# Minibinder design against the HTH luxR-type domain-containing protein of Paremcibacter congregatus

Target sequence: MTDDLPGVPWLQISRCVQHIGTVQFNTDLIQLLTDFLFVDQCMVFTYAEAQQMKCLMSINFQNEKLAVPLAGDYINEGYQKDPNLEDIKKLTVEESLTIRLSSVIDLISKTYKTKYYSQPSIADKVSHIQNVGGLVYYFNFYRGQEKGPIIQTDLIGDDSFVSLLSNIMLLHFEKRGSSDSYMPLSFLSDRERQVCEGILKGQKTDFVAHVMGISPHTVTTYRKRAYRKLGISSRGELFLLCT

Starting binder sequence: MREELEETAKELLRVLLELIDAVPEYFEDAKIFVEVEDGKIYLVMIDSNGNVTVYPKDEIIELLSEILRKGRRKR

Backbone model:
């Protein structure tokens, strides 16, 4: 596929690069992933020894209710059984590695496979890990059962393309998350994100409502919508997802 | 076929222009050009010392990825 430069969606890639660090990047990235790369789910994590596994992004393009509960379970407990964890821990600063499910499928327990592949109807994934100053970024691009496995002629079947895609996203996350923003919240609406950020700062509903210029009832509505999109049901789950 | 190749070269140039804006520090010491010769696309890099490196089509995507990686070191 990399030998066929006309088959690469250069115009969509240029839009993603153009909008790195902005809210428009999310729209451009979703279109690239779904319409040109046929990705059904995308999950991005960070790992460091002191902070353990954290979620930057969790989205399922066919069923938005599935991805965030899976990511929540993953960062709380499941990552310890991820066959890629040893590569993540061993990766030295500024190294990167692309890992395909076929290379590790025999290392995965039945329980792990059921939870993260069978139940969400995932057929395959490709992962990219990159150690940036001691923080390992862990990108995961999935194919659902309806589309089947990733094949060599797919764009995401090419390690160089997966690396390019991951590095575009990494630069975006660094520019976007250089302040106090909470990356797992990046796909929420602005109102939903403001509410969740207030909750993470320990702000009461009335204070959040006052700052946002809306009623406390409306804050609760945004919180419920946000929690549904994130696949969580409690403030504690929100803290765990974002910290 | 010739038209498709030229259109691809133009599209790749757009990506390079956006990369210049995204990671300008990388391009302080290097110029990159898109060349089409003998039905093939190349990227040509000239560093600040005048050293020329030619990247054939099968190395272009890896080069773009490395530009993003190295350009981010500013942070």
């Amino acid at each position: 596929m990399t030998d066929d430069l006309p088959g690469v969606p250069w115009l969509q890639i240029s839009r993603c690069v153009q909008h790195i660090g902005t809210v428009q990047f999310n729209t451009d990235l979703i279109q690239l992933l779904t319409d040109f790369l046929f990705v059904d789910q995308c999950m991005v994590f960070t790992y460091a020894e002191a902070q353990q596994m954290k979620c930057l992004m969790s989205i399922n393009f066919q069923n938005e209710k599935l991805a965030v509960p899976l990511a929540g379970d993953y960062i709380n407990e499941g990552y310890q059984k991820d066959p890629n964890l040893e590569d993540i821990k061993k990766l030295t600063v500024e190294e990167s590695l692309t890992i395909r499910l076929s290379s590790v499928i025999d290392l995965i327990s039945k329980t792990y496979k059921t939870k993260y592949y069978s139940q969400p109807s995932i057929a395959d994934k490709v992962s990219h890990i990159q150690n940036v100053g001691g923080l390992v970024y862990y990108f995961n691009f999935y194919r659902g059962q309806e589309k089947g496995p990733i094949i060599q002629t797919d764009l995401i079947g090419d390690d160089s393309f997966v690396s390019l895609l991951s590095n575009i996203m990494l630069l975006h996350f660094e520019k976007r998350g250089s302040s106090d923003s909470y990356m797992p919240l990046s796909f929420l609406s602005d109102r939903e994100r403001q509410v969740c950020e207030g909750i993470l700062k320990g702000q009461k509903t009335d204070f959040v409502a006052h700052v946002m210029g809306i009623s406390p009832h409306t804050v609760t509505t945004y919180r419920k919508r946000a929690y549904r999109k994130l696949g969580i049901s409690s403030r504690g789950e929100l803290f765990l997802l974002c910290t | 076929m010739r038209e498709e190749l030229e259109e691809t070269a133009k599209e790749l140039l757009r990506v390079l222009l956006e990369l210049i804006d995204a990671v300008p520090e990388y391009f302080e010491d290097a110029k990159i050009f898109v060349e089409v010769e003998d039905g093939k696309i190349y990227l040509v890099m000239i560093d600040s010392n005048g050293n020329v490196t030619v990247y054939p089509k099968d190395e272009i995507i890896e080069l773009l990825s490395e530009i993003l990686r190295k350009g981010r070191r500013k942070r």

All structures and binding outcomes here are computational predictions, and none has been measured.

## The ends of the binder's helices

Trial 1. What happens to binding when the binder carries Leu12 to Ile, Arg69 to Asn and Arg75 to Phe?

Prediction: Binding probably deteriorates. Ile12 still rests on target Trp10, and Phe75 removes a positive charge near target Lys175 but finds no lasting partner. Asn69 hydrogen-bonds to target Gln130 but loses arginine's bond to the target's Glu94 backbone, so its shorter reach may be costly.

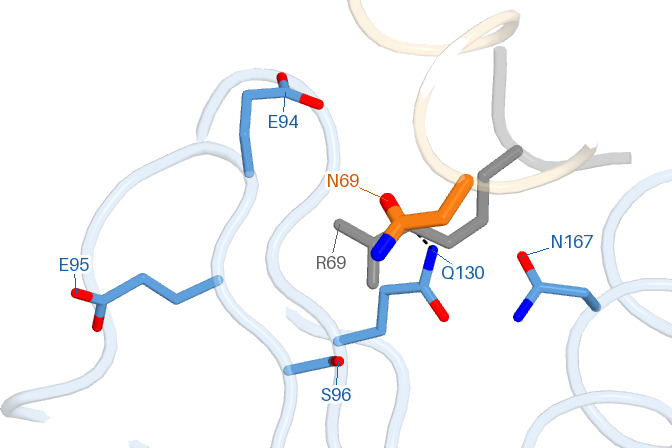
Arg69 to Asn, with the old side chain gray, the new one orange, and target residues including Glu94 and Gln130 blue. Here and below, any dashes link polar atoms that lie close in one sampled model; the text follows the consensus of the predictions, so the two can differ.

Trial 2. Does the variant with Leu5 to Val and Ala22 to Gln lose affinity?

Prediction: No, it gains affinity and becomes the parent sequence. Gln22 keeps alanine's backbone hydrogen bond to target Lys175. It adds bonds to that lysine and the backbone of target Val17 and Gln18, while lying against Val17 and Ile20. Binder position 5 makes no stable contact, so glutamine is the likelier contributor, though neither mutation is tested alone.

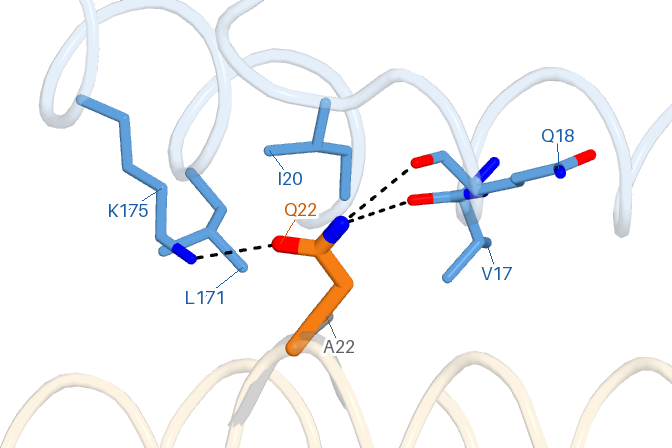
Ala22 to Gln beside target Val17, Gln18, Ile20 and Lys175.

## Along the two helical faces

Trial 3. Is the variant with Arg14 to His, Leu68 to Trp and Arg73 to Tyr an improvement or a regression in binding?

Prediction: A large regression, with no reliable placement on the target. In the parent sequence, Leu68 fits against target Asn167 and Ile168, and Arg73 forms a salt bridge with target Glu94. Tryptophan may be too bulky, and tyrosine cannot supply the charge.

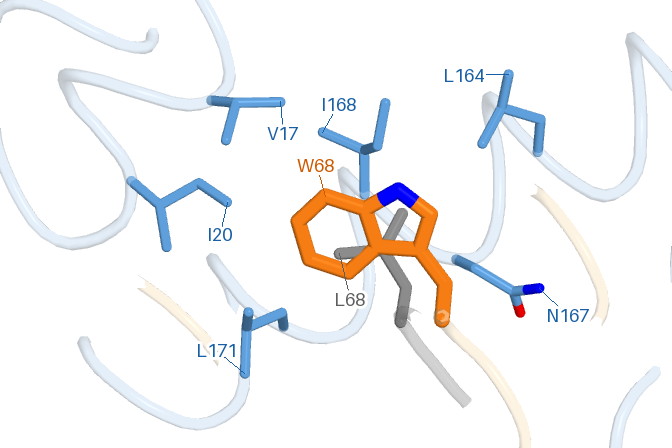
Leu68 to Trp near target Asn167, Ile168 and Leu171.

Trial 4. Were the binder to carry Glu18 to Asn, Gln22 to Glu and Ser65 to Gln, how would it fare?

Prediction: Likely far worse than the parent sequence, and its pose is uncertain. Glu22's side chain cannot donate hydrogen bonds to the target backbone as glutamine's does. Gln65 may also crowd the spot where serine bonds to target Ser163 and Asn167.

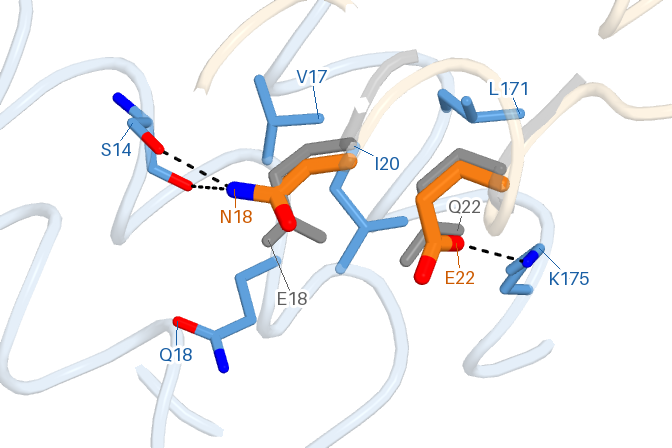
Gln22 to Glu and Glu18 to Asn near target Ser14, Val17, Gln18 and Lys175.

Trial 5. What happens to binding with Gln22 to Met and Lys57 to Trp?

Prediction: It probably deteriorates sharply, and no convincing complex emerges. Methionine lacks Gln22's hydrogen-bonding amide, while tryptophan puts a large ring where Lys57 meets target Asp3 and Leu5. Either could be responsible.

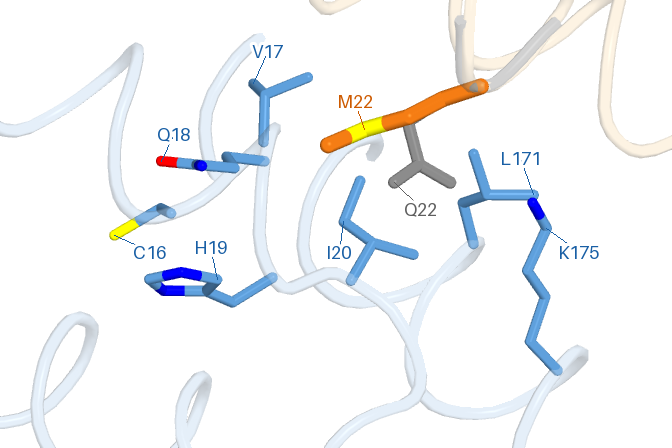
Gln22 to Met, overlaid on the earlier pose, near target Val17, Gln18 and Lys175.

Trial 6. Does the variant with Glu4 to Leu, Leu19 to Lys and Arg73 to Lys lose affinity?

Prediction: Yes, a great deal, and its position on the target is unresolved. Leu19 normally covers target Val17, so lysine may bring a charge onto a hydrophobic surface. Glu4's contact with target Pro6 and Arg73's bridge to target Glu94 could also suffer.

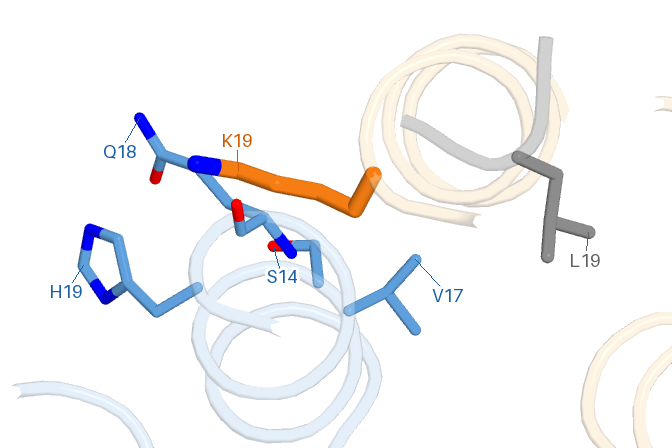
Leu19 to Lys, overlaid on the earlier pose, near target Val17 and Gln18.

Trial 7. For binding, are Glu18 to Gln, Ile60 to Leu and Leu68 to Val together an improvement or a regression?

Prediction: A large regression, which the contacts do not readily explain. Gln18 gains a hydrogen bond to target Ser14, position 60 still grazes target Leu5, and Val68 meets target Leu171 as well as Asn167 and Ile168. Valine's weaker preference for helices may contribute.

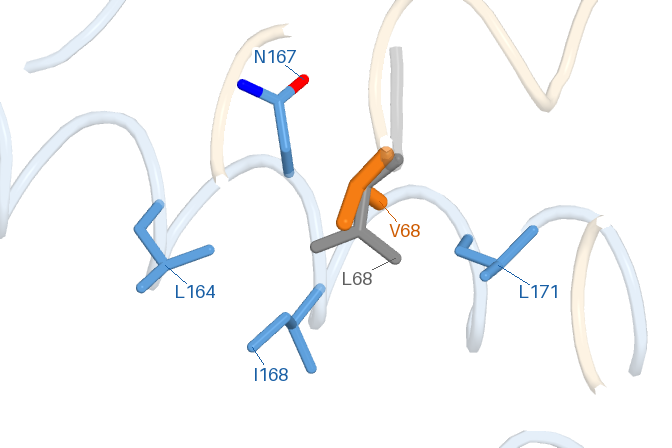
Leu68 to Val among target Leu164, Asn167, Ile168 and Leu171.

## The middle of the binder's second helix

Trial 8. Were the binder to carry Glu11 to Arg, Ile61 to Ser and Arg69 to Leu, how would it compare?

Prediction: Likely worse than the parent sequence. Ser61 stays against target Ser160 and Phe161 but gives up Thr2, Trp10 and Leu164. Arg11 and Leu69 still touch the target, while packing elsewhere on target Leu5 and Pro6 is lost. Reduced hydrophobic contact is one possible cause.

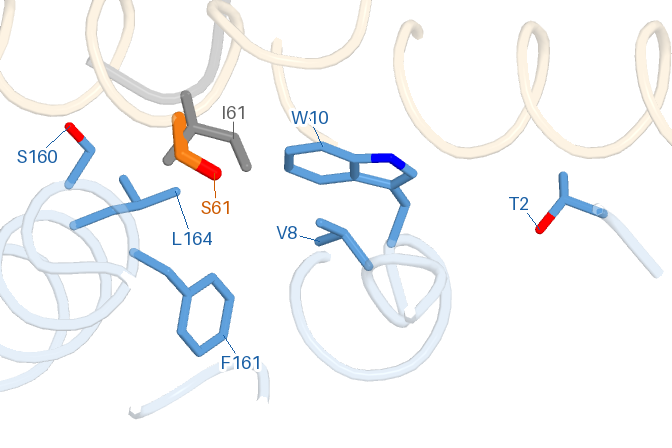
Ile61 to Ser near target Trp10, Ser160, Phe161 and Leu164.

Trial 9. What happens to binding with Glu18 to Asn and Ile61 to Thr?

Prediction: It probably stays level, and the parent sequence is retained. Asn18 adds a hydrogen bond to the backbone of target Ser14. Thr61 loses target Thr2 and Trp10 but, unlike serine, keeps Leu164. The mutations may each be neutral, or may offset one another.

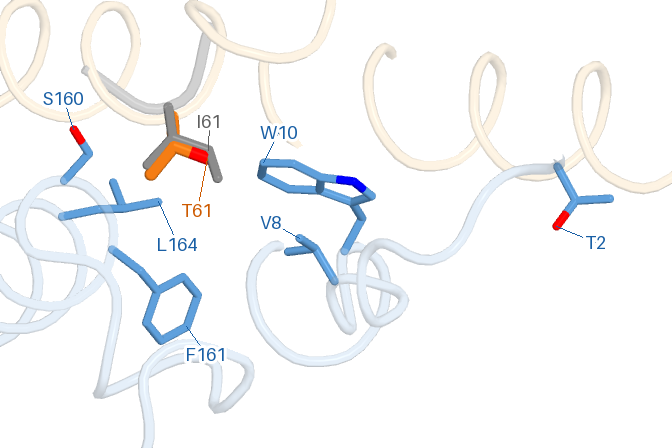
Ile61 to Thr near target Trp10, Phe161 and Leu164.

Trial 10. Does the variant with Thr8 to Phe and Ser65 to Tyr lose affinity?

Prediction: Yes, heavily, leaving no dependable bound structure. Thr8 had rested on target Leu5, and Ser65 had bonded to target Ser163 and Asn167. Aromatic rings may overfill either site.

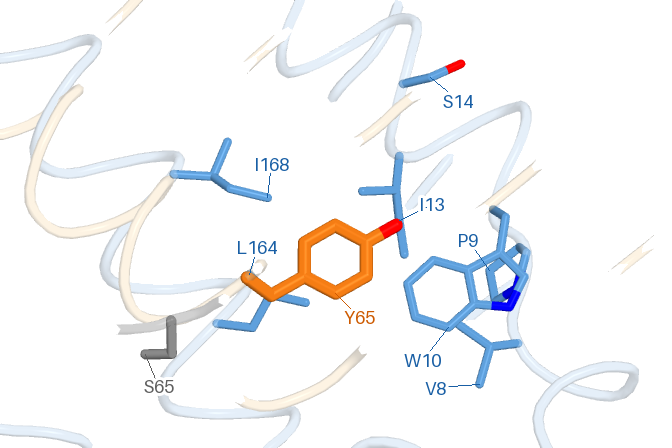
Ser65 to Tyr, overlaid on the earlier pose, with target Trp10, Leu164 and Ile168.

## The binder's C-terminal end

Trial 11. Is the variant with Arg72 to Asn and Arg75 to Trp an improvement or a regression in binding?

Prediction: A regression. Arg72 forms salt bridges with target Glu94 and Glu174, whereas Asn72 retains only target Asn167 and Leu170. Trp75 makes no persistent contact. This acidic patch plausibly suits a long, positive side chain.

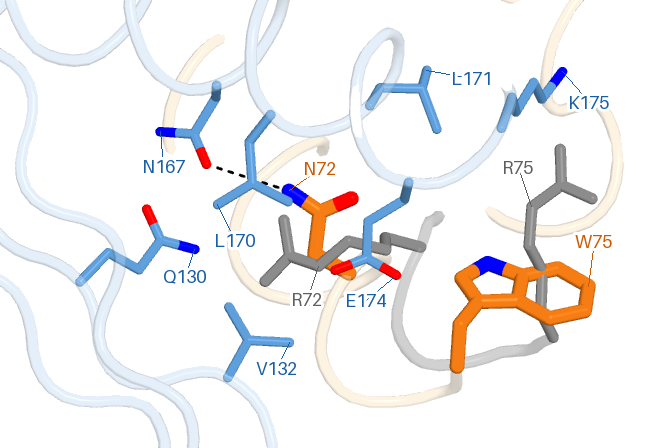
Arg72 to Asn and Arg75 to Trp near target Asn167, Glu174 and Lys175.

## Around the target's Trp10, Ser14 and Ser160

Trial 12. Were the binder to carry Glu18 to Asn, Lys57 to Tyr and Ile61 to Pro, how would it fare?

Prediction: Likely better, and this becomes the parent sequence. Tyr57 trades target Asp3 and Leu5 for packing and a hydrogen bond with Trp10, a ring that binder Ile60 and Pro61 also touch. Asn18 bonds to the target's Ser14 backbone. Elsewhere, packing on target Leu5 and Pro6 is lost, and packing on Leu171 is gained. Enclosing the tryptophan may help, but no mutation is isolated.

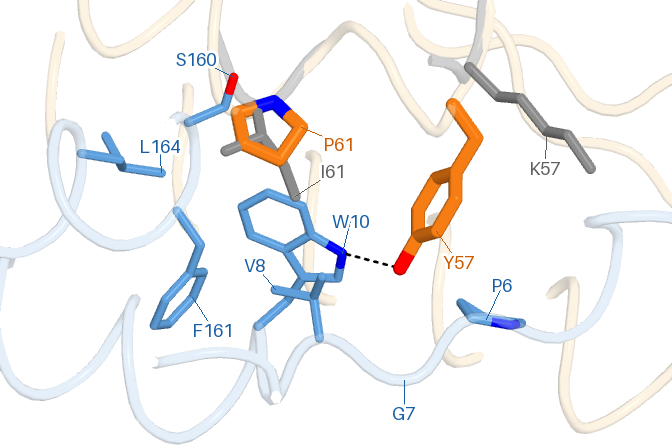
Ile61 to Pro and Lys57 to Tyr near target Trp10 and Ser160.

Trial 13. What happens to binding with Arg14 to Leu, Val44 to Ile and Glu62 to Gln?

Prediction: It probably stays level, and the mutations are not kept. Leu14 meets target Ser14 as arginine did, strand position 44 has no regular target partner, and position 62 only brushes target Ser160.

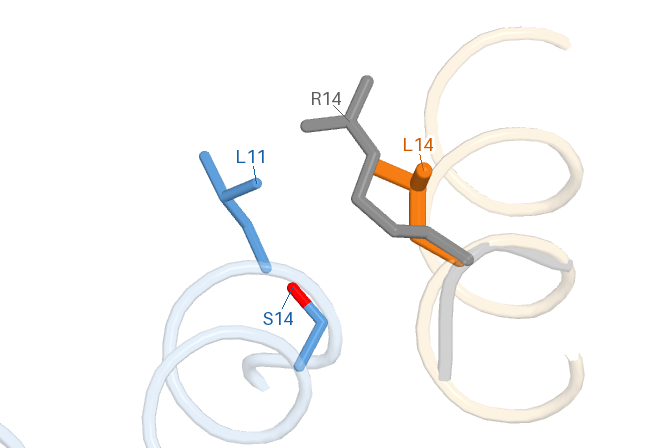
Arg14 to Leu beside target Leu11 and Ser14.

Trial 14. Does the variant with Val36 to Ile, Lys40 to Arg and Glu62 to Gln lose affinity?

Prediction: No, affinity is roughly preserved, and the parent sequence stands. The conservative changes at binder strand positions 36 and 40 make no lasting target contact, and Gln62 again skims target Ser160.

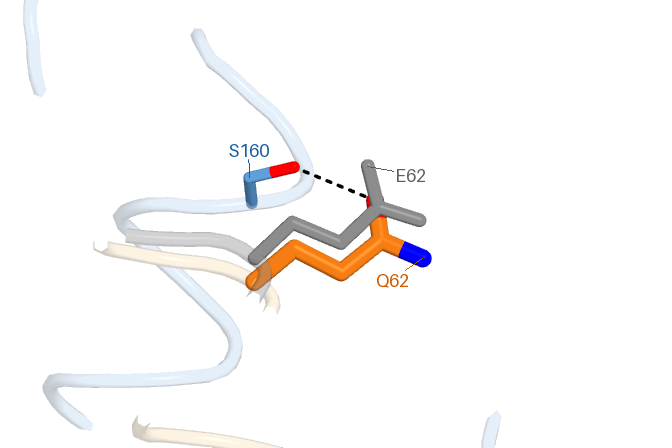
Glu62 to Gln beside target Ser160.

## Across both binder helices

Trial 15. For binding, are Gln22 to Phe, Lys40 to Tyr and Ser65 to Tyr together an improvement or a regression?

Prediction: A large regression. Phe22 lies against target Ile20 and Leu171 but loses glutamine's hydrogen bonds. Tyr65 bonds to target Ser96 instead of Ser163 and Asn167, and Tyr40 reaches target Leu5. The new packing apparently cannot replace the original polar contacts.

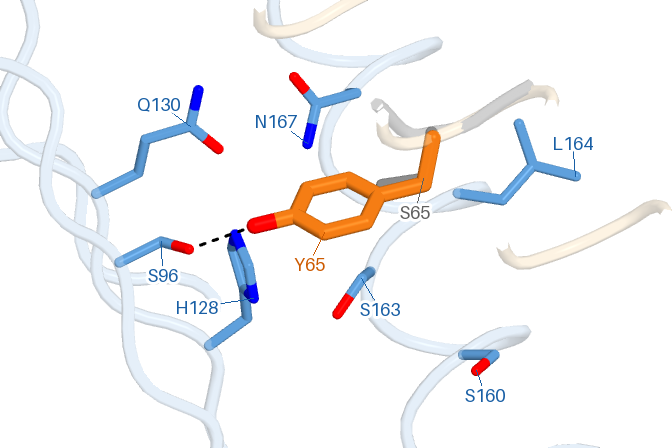
Ser65 to Tyr among target Ser96, His128, Ser163 and Asn167.

Trial 16. Were the binder to carry Val5 to Met and Glu11 to Arg, how would it compare?

Prediction: Likely worse than the parent sequence. Met5 loses a glancing contact with target Asp4, while Arg11 keeps target Trp10 and Leu11. The cost may be indirect, since binder Pro61 and Leu68 lose touch with target Trp10 and Leu171, respectively.

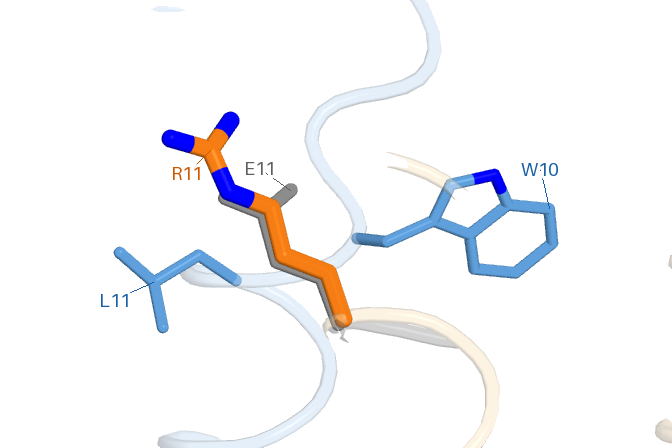
Glu11 to Arg beside target Trp10 and Leu11.

## The whole interface

The best design comes from trial 12 and is predicted to bind far better than the start. It carries Leu5 to Val, Glu18 to Asn, Ala22 to Gln, Lys57 to Tyr and Ile61 to Pro.

Final binder sequence: MREEVEETAKELLRVLLNLIDQVPEYFEDAKIFVEVEDGKIYLVMIDSNGNVTVYPYDEIPELLSEILRKGRRKR

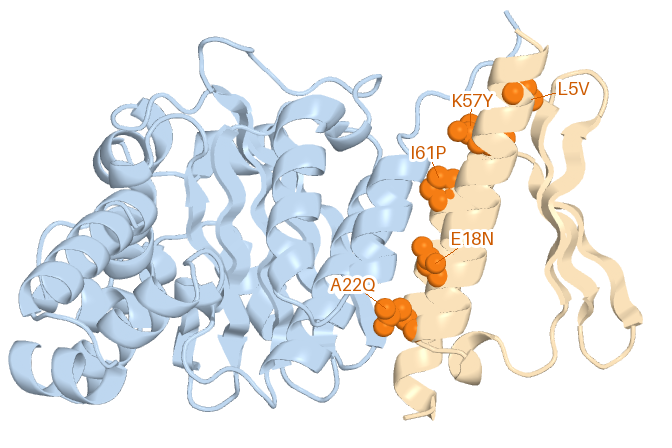
The final complex, with the target pale blue, the binder pale orange and side chains that differ from the start as orange spheres.

The predictions favor a binder that surrounds target Trp10 with nonpolar and aromatic side chains, here Leu12, Val15, Tyr57, Ile60, Pro61 and Leu64. They also favor keeping binder Leu19 against target Val17, and binder Leu68 against target Asn167 and Leu171.

Around this core, the preferred binder has amides at 22 and perhaps 18 to bond to the target backbone, a small hydroxyl at 65 for target Ser163 and Asn167, and arginines at 69, 72 and 73 facing the target's Glu94 and Glu174 patch. Binder positions 14, 36, 44 and 62 appear to tolerate some change.

Because mutations always come in groups, the warnings are inferences. The predictions argue against removing the binder's amide at 22, enlarging 65, resizing 68, placing positive charge at 11 or 19, and shortening the arginines of the second helix.